The target is lysozyme from Callosobruchus maculatus.

Target sequence: MAAPDKTAFRALAVYVMIAMVMSQEADQKCLGCICEAVSGCDTSSKCEGDKCGPYRISPAYWADAGKPTVNGESPDGATAYTNCVSDKSCAGSAVKAYMAKYKKDCNGDGVIDCDDFILIHLFGGDACTEHKLPGAVESRYEKCMKG

Starting nanobody binder, numbered sequentially along the chain: QVQLQESGGGLVQAGGSLRLSCAASERDDSIKVVGWFRQGPGKEREFAAAIYLNVGIAYYADSVKGRFTISRDNDKNTVYLQMNSLKPDDTAVYYCAAVRRGINFSSLDEEVYDYWGQGTQVTVSS

In silico complex, binder last:
Amino acid sequence: MAAPDKTAFRALAVYVMIAMVMSQEADQKCLGCICEAVSGCDTSSKCEGDKCGPYRISPAYWADAGKPTVNGESPDGATAYTNCVSDKSCAGSAVKAYMAKYKKDCNGDGVIDCDDFILIHLFGGDACTEHKLPGAVESRYEKCMKG
Amino acid sequence: QVQLQESGGGLVQAGGSLRLSCAASERDDSIKVVGWFRQGPGKEREFAAAIYLNVGIAYYADSVKGRFTISRDNDKNTVYLQMNSLKPDDTAVYYCAAVRRGINFSSLDEEVYDYWGQGTQVTVSS
């Protein structure tokens, strides 16, 4: 009576792992390179129109990320959005929450990583497969990721 | 598919007021922003005002700030633009437009708006 074939069992386990899309969280390097690409990680409370802070986060993005706040502030308060997106730690939490909600393989390479997260950051999870990074953003992003 | 319909345009004397309406054909919770743009004679279309529906935050062009107020009536799927202290320079076709979720956008940038109304003429006489 032959024992179960360990080769076939291991091949099935490897096949299942290969078929799964590789997925990462947005780590500290990724967050740093996203903010570098979009603003140079400018920690002033600057806005480009209605996108504010070092990650250039819009009010709609902040709301979709779950309206994180600083210092226990009510998310419905008049300053909640501005205070969060201007604070690098709170804004980074918004980016991570947004990425957890919308992460997918935007560029079709079989991996969900920072190359996807920056597309999602700029274009949202619905449209990230339809866009490429703008040239200046791409240049700053690629330089950051190499370093 | 949501359709946007402007109304309330017309002829008004300088110093007067008008209220524009932007009605959506149906409720669509994926719409994040409604904005108003305007195109004056011989000019490029420009941003006037926008409101982020989920948070109630409004933005105004410098040229209209303090005179225009954007608001929403959630019960009627309608956004309003109250225009006070109108000037001849406010003469334009006024368009409403909407942005859907999933884009990190500036509501000031017309290129991000997915849906547009047909426009309503506002004429301000001296």

All structures and binding outcomes here are predictions from modeled complexes, not measurements.

## Round 1: Tyr52Met

Tyr52Met, in the binder's CDR2, is predicted to be severely damaging. The tyrosine hydrogen-bonds to target Asp50 and rests against Asp50, Pro59 and Ala60, whereas the mutant yields no reliable bound arrangement. Flexible methionine probably cannot stand in for a rigid ring tipped with a hydroxyl. The starting design remains the baseline.

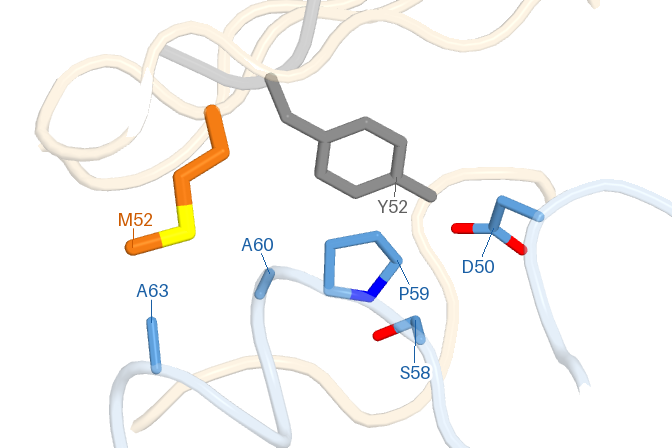
Tyr52Met, with the old side chain in gray, the new one in orange, and target residues including Asp50, Pro59 and Ala60 in blue. Each close-up shows one of several predicted models, with close polar atoms joined by dashes; the text follows the consensus of the predictions, so the two can differ.

## Round 2: Ile103Thr

Ile103Thr, in CDR3, is predicted to improve binding. Isoleucine lies against target Phe123, while threonine instead makes a backbone hydrogen bond to target Ser58. Its neighbors adjust too: binder Phe105 takes up the Phe123 contact, the Asn104 backbone bonds to target Lys51, and Leu108 meets target Gly49. A smaller, more polar residue may let the whole loop settle more favorably. The mutation enters the baseline.

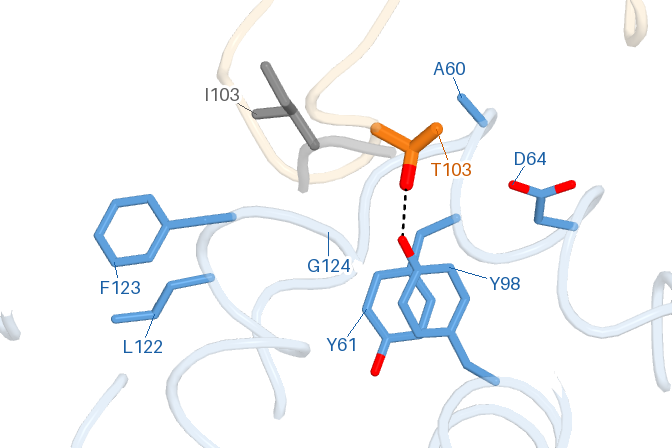
Ile103Thr near target Tyr61, Tyr98 and Phe123.

## Round 3: Asn54Glu and Leu108His

Combining Asn54Glu in CDR2 with Leu108His in CDR3 gives a better predicted binder. Asn54 makes a backbone hydrogen bond to target Lys67, and Glu54 lies against that lysine, where a negative charge should be welcome. Position 108 trades its contact with target Gly49 for a glancing one with Asp50.

Elsewhere, binder Phe105 meets target Ala60 and Ser106 bonds to the Asp50 backbone, while Arg101 loses a salt bridge to target Asp126 and Asn104 its bond to Lys51. Neither mutation can be credited alone, and both are carried forward.

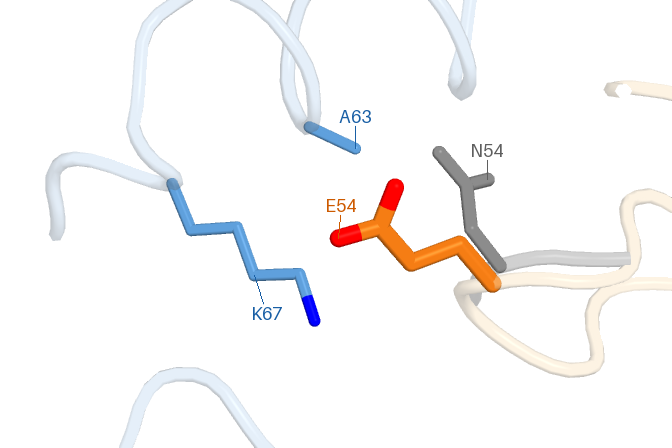
Asn54Glu beside target Ala63 and Lys67.

## Round 4: Asn104Ser

With Asn104Ser in CDR3, the design scores far below the baseline. Asparagine hydrogen-bonds to the target backbone at Arg56, Ser58 and His121 and sits against Tyr61. The serine mutant cannot be placed on the target with confidence. In this version of the loop, the shorter side chain may struggle to reach those partners. Asn104 stays.

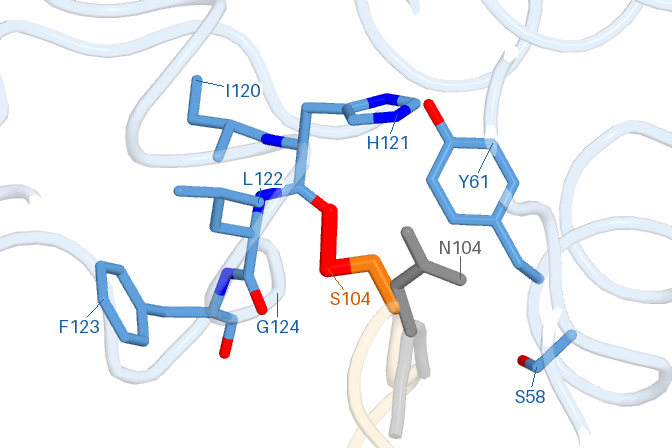
Asn104Ser among target Ser58, Tyr61 and His121.

## Round 5: Asn104Glu

At the same position, Asn104Glu is predicted to impair binding greatly. Glutamate forms a salt bridge with target Lys51, hydrogen-bonds to Ser58, and contacts Tyr61, Leu122 and Phe123. However, asparagine's bonds to the target backbone disappear, as does the hold of binder Ser106 on target Asp50. An amide can donate hydrogen bonds to backbone carbonyls and a carboxylate cannot, which may be why the new contacts do not compensate. The baseline is unchanged.

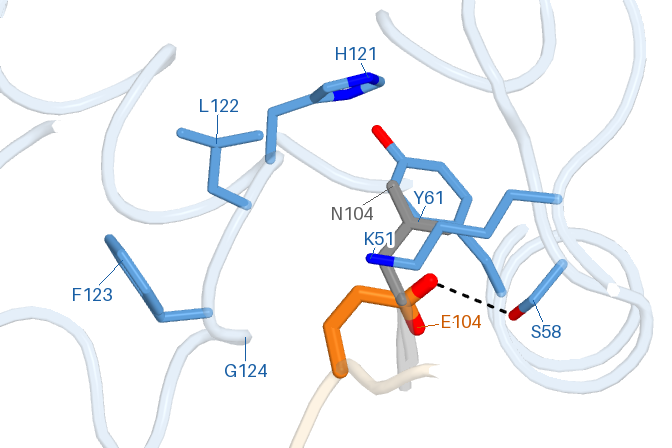
Asn104Glu with target Lys51, Ser58, Tyr61 and Phe123.

## Round 6: Tyr52Ile

The CDR2 mutation Tyr52Ile underperforms badly in silico. Isoleucine preserves the packing against target Pro59 and Ala60 but gives up all contact with Asp50, and binder Ser106 also lets go of that aspartate. Together with the methionine result, this suggests that hydrophobic bulk is not enough: the site seems to favor tyrosine's reach and hydroxyl. Tyr52 is retained.

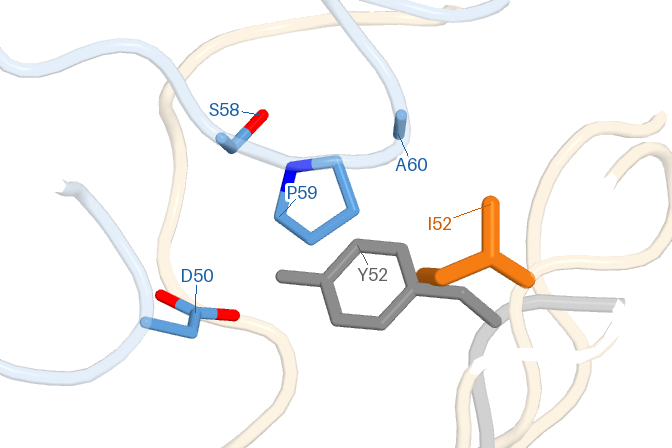
Tyr52Ile facing target Asp50, Pro59 and Ala60.

## Round 7: Tyr59Thr and Phe105Leu

Tyr59Thr in CDR2 and Phe105Leu in CDR3 together make a poorer predicted binder. Binder Tyr59 spans target Asp50 and Pro59, but threonine reaches only Asp50. Leu105 contacts target Phe123, whereas the baseline phenylalanine lies on Ala60. Lost aromatic packing is a plausible cause, although the cost cannot be divided between the mutations. Neither is kept.

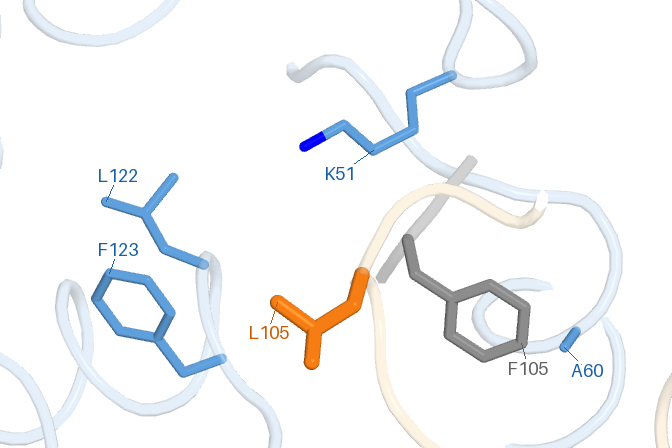
Phe105Leu near target Ala60, Leu122 and Phe123.

## Round 8: Thr103Gly and Asn104Ser

The CDR3 pair Thr103Gly and Asn104Ser is predicted to be advantageous. In the current baseline, Thr103 contacts target Ala60 and Asp64 and hydrogen-bonds with Ser58, Tyr61 and Tyr98. Glycine makes only a backbone bond to Tyr98. Ser104, however, retains asparagine's target partners, bonding to the backbone of Arg56 and Ser58, touching Tyr61, and engaging His121 backbone to backbone. Binder Phe105 gains a backbone bond to Ser58, and Lys32 in CDR1 gains contact with Ala60 and a salt bridge to Asp64.

This design differs from that of round 4 only by Gly103, so the value of Ser104 depends on its neighbor. Glycine's small size and backbone freedom probably let the short serine approach the target. Both mutations join the baseline.

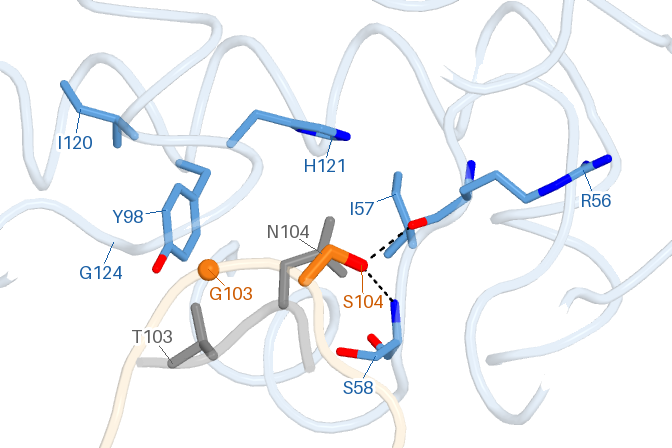
Thr103Gly and Asn104Ser among target Arg56, Ser58, Tyr98 and His121.

## Round 9: His108Lys

His108Lys, in CDR3, is predicted to be tolerated, with essentially no change in binding. Histidine now hydrogen-bonds to target Asp50, which lysine only grazes despite its complementary charge. The bond from binder Phe105 to target Ser58 also lapses. Neither bond appears essential, but with no gain from the mutation, His108 stays.

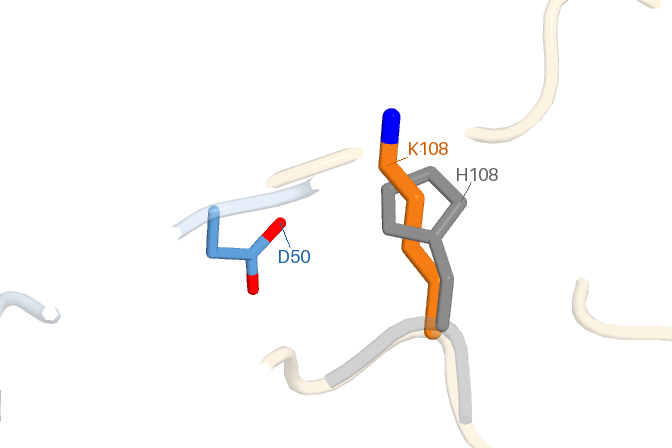
His108Lys beside target Asp50.

## Round 10: Gly102Tyr

Gly102Tyr, in CDR3, scores far below the baseline. Glycine only brushes target Tyr98, Leu122, Phe123 and Gly124, yet with tyrosine no dependable complex emerges. Light contact need not mean spare room: the ring may crowd the target, or the loop may need a backbone shape that favors glycine. The mutation is dropped.

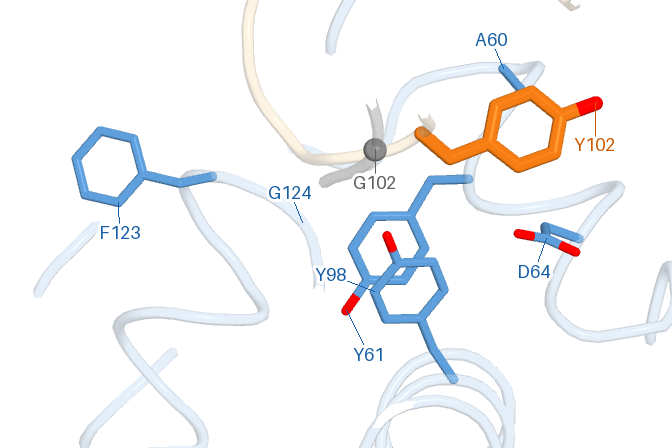
Gly102Tyr near target Tyr98, Phe123 and Gly124.

## Round 11: Gly103Pro and Ser104Asn

Gly103Pro with Ser104Asn, in CDR3, produces a much poorer predicted binder. Proline loses glycine's backbone bond to target Tyr98, and the restored asparagine bonds to target Arg56 and Ser58 but not His121. Binder Lys32 also parts from target Ala60 and Asp64, and Phe105 from Ser58. Proline restricts the backbone and has no amide hydrogen to donate, so it may distort the loop, although its effect is not isolated here. Gly103 and Ser104 remain.

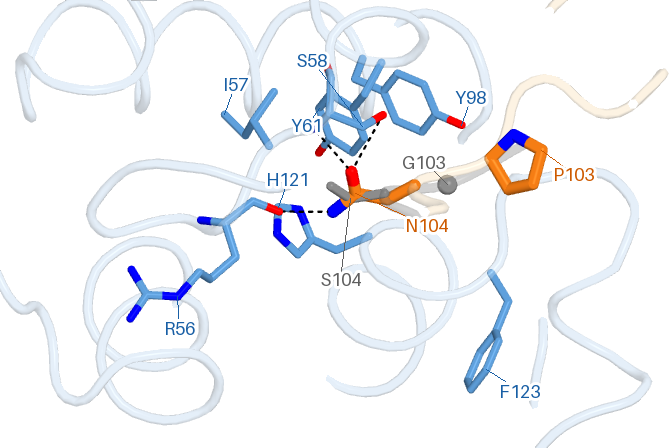
Gly103Pro and Ser104Asn with target Arg56, Ser58, Tyr98 and His121.

## Round 12: Val55Leu

In CDR2, Val55Leu is predicted to impair binding severely. Valine nestles against target Trp62, while the leucine mutant has no well-defined position on the target. Both side chains are hydrophobic, so shape is the likelier explanation: leucine is longer and branches farther from the backbone. The baseline keeps Val55.

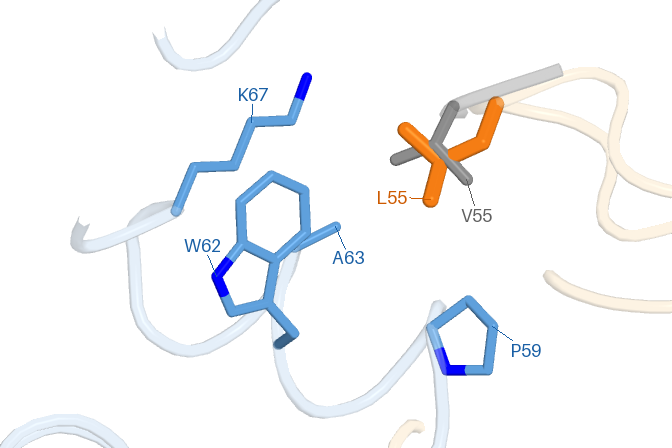
Val55Leu beside target Pro59, Trp62 and Ala63.

## Round 13: Gly102Leu

Gly102Leu, in CDR3, is predicted to be highly damaging. Glycine's light contacts with target Tyr98 and the stretch from Leu122 to Gly124 again give way to an uncertain binding mode. Since aliphatic and aromatic replacements fare alike, the cause is probably added bulk or lost backbone freedom. Gly102 is retained.

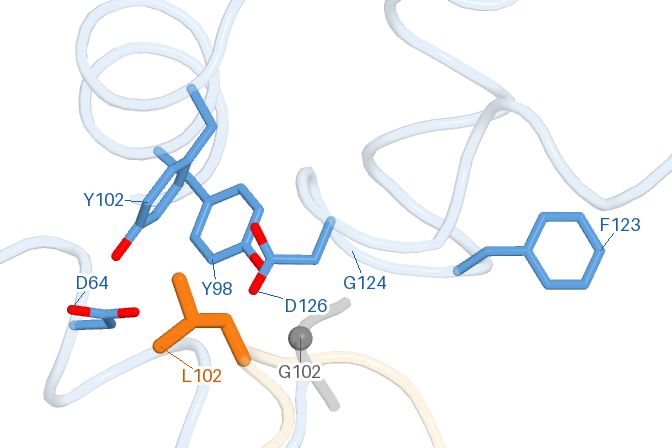
Gly102Leu near target Asp64, Tyr98, Phe123 and Gly124.

## Round 14: Ser106Tyr and Ser107Met

The design carrying Ser106Tyr and Ser107Met in CDR3 underperforms by a wide margin in silico. Both serines hold target Asp50: Ser106 bonds to its backbone, and Ser107 bonds to it through both side chain and backbone. The mutant gives no convincing complex. Larger residues likely disrupt this close polar network, though either mutation could be responsible. Both serines stay.

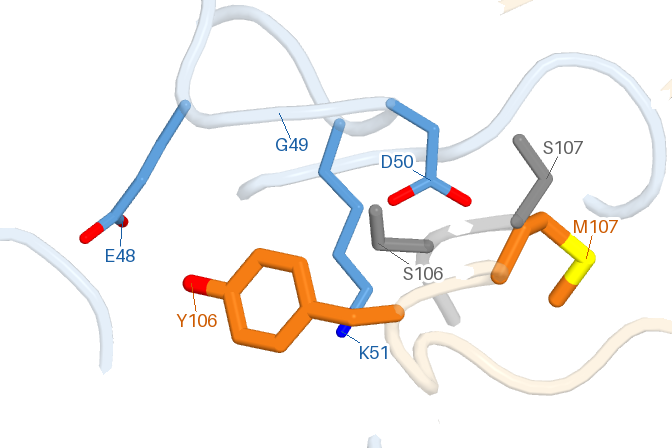
Ser106Tyr and Ser107Met alongside target Glu48, Gly49, Asp50 and Lys51.

## Round 15: Val33Ala

Val33Ala, in CDR1, scores about level with the baseline. Neither residue makes persistent contact with the target, which fits the neutral result, although neighboring Lys32 slips off target Ala60. The mutation is not adopted.

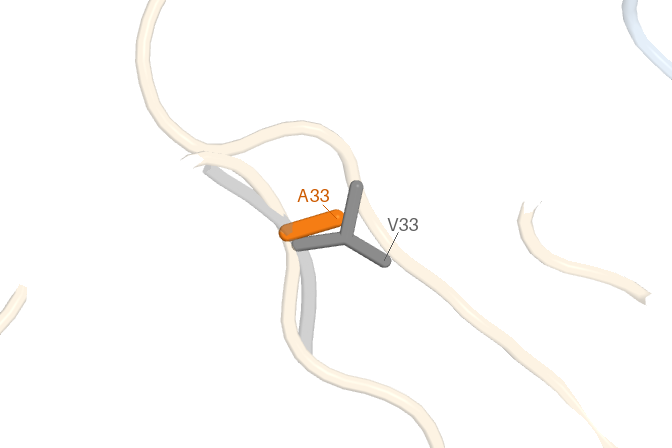
Val33Ala, with no target residue close enough to be drawn.

## Round 16: Tyr59Leu

Tyr59Leu, in CDR2, is predicted to impair binding. Like threonine in round 7, leucine keeps contact with target Asp50 but loses Pro59. Binder Phe105 also loses its bond to target Ser58. Aromatic rings stack well against proline, which may explain the preference for tyrosine. The baseline stands.

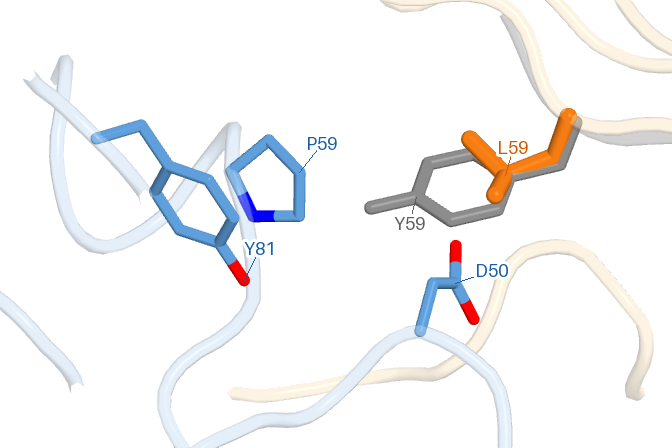
Tyr59Leu with target Asp50, Pro59 and Tyr81.

## What the predictions favor

The best design is the baseline set in round 8, a far better predicted binder than the starting nanobody, with a confidently modeled interface. It carries Asn54Glu, Ile103Gly, Asn104Ser and Leu108His.

Final sequence: QVQLQESGGGLVQAGGSLRLSCAASERDDSIKVVGWFRQGPGKEREFAAAIYLEVGIAYYADSVKGRFTISRDNDKNTVYLQMNSLKPDDTAVYYCAAVRRGGSFSSHDEEVYDYWGQGTQVTVSS

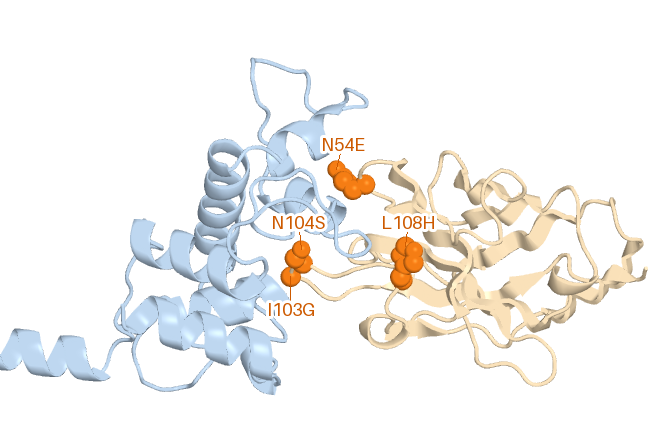
The final complex, with the target in pale blue, the binder in pale orange, and side chains that differ from the start as orange spheres.

In CDR2, the predictions favor tyrosines at 52 and 59 to span target Asp50 and Pro59, and a compact valine at 55 against target Trp62. In CDR3, they favor small residues: glycine at 102, glycine at 103 paired with a serine at 104 that bonds to the target backbone, and serines at 106 and 107 around target Asp50. Binder Lys32 and Glu54 add salt bridges to target Asp64 and Lys67, respectively, though their individual worth is untested. Positions 33 and 108 appear more forgiving.

The predictions disfavor nonaromatic replacements for either tyrosine, extra bulk at 55, 102 or the 106–107 pair, and glutamate at 104. Positions 103 and 104 are best chosen together, avoiding threonine with serine and proline with asparagine.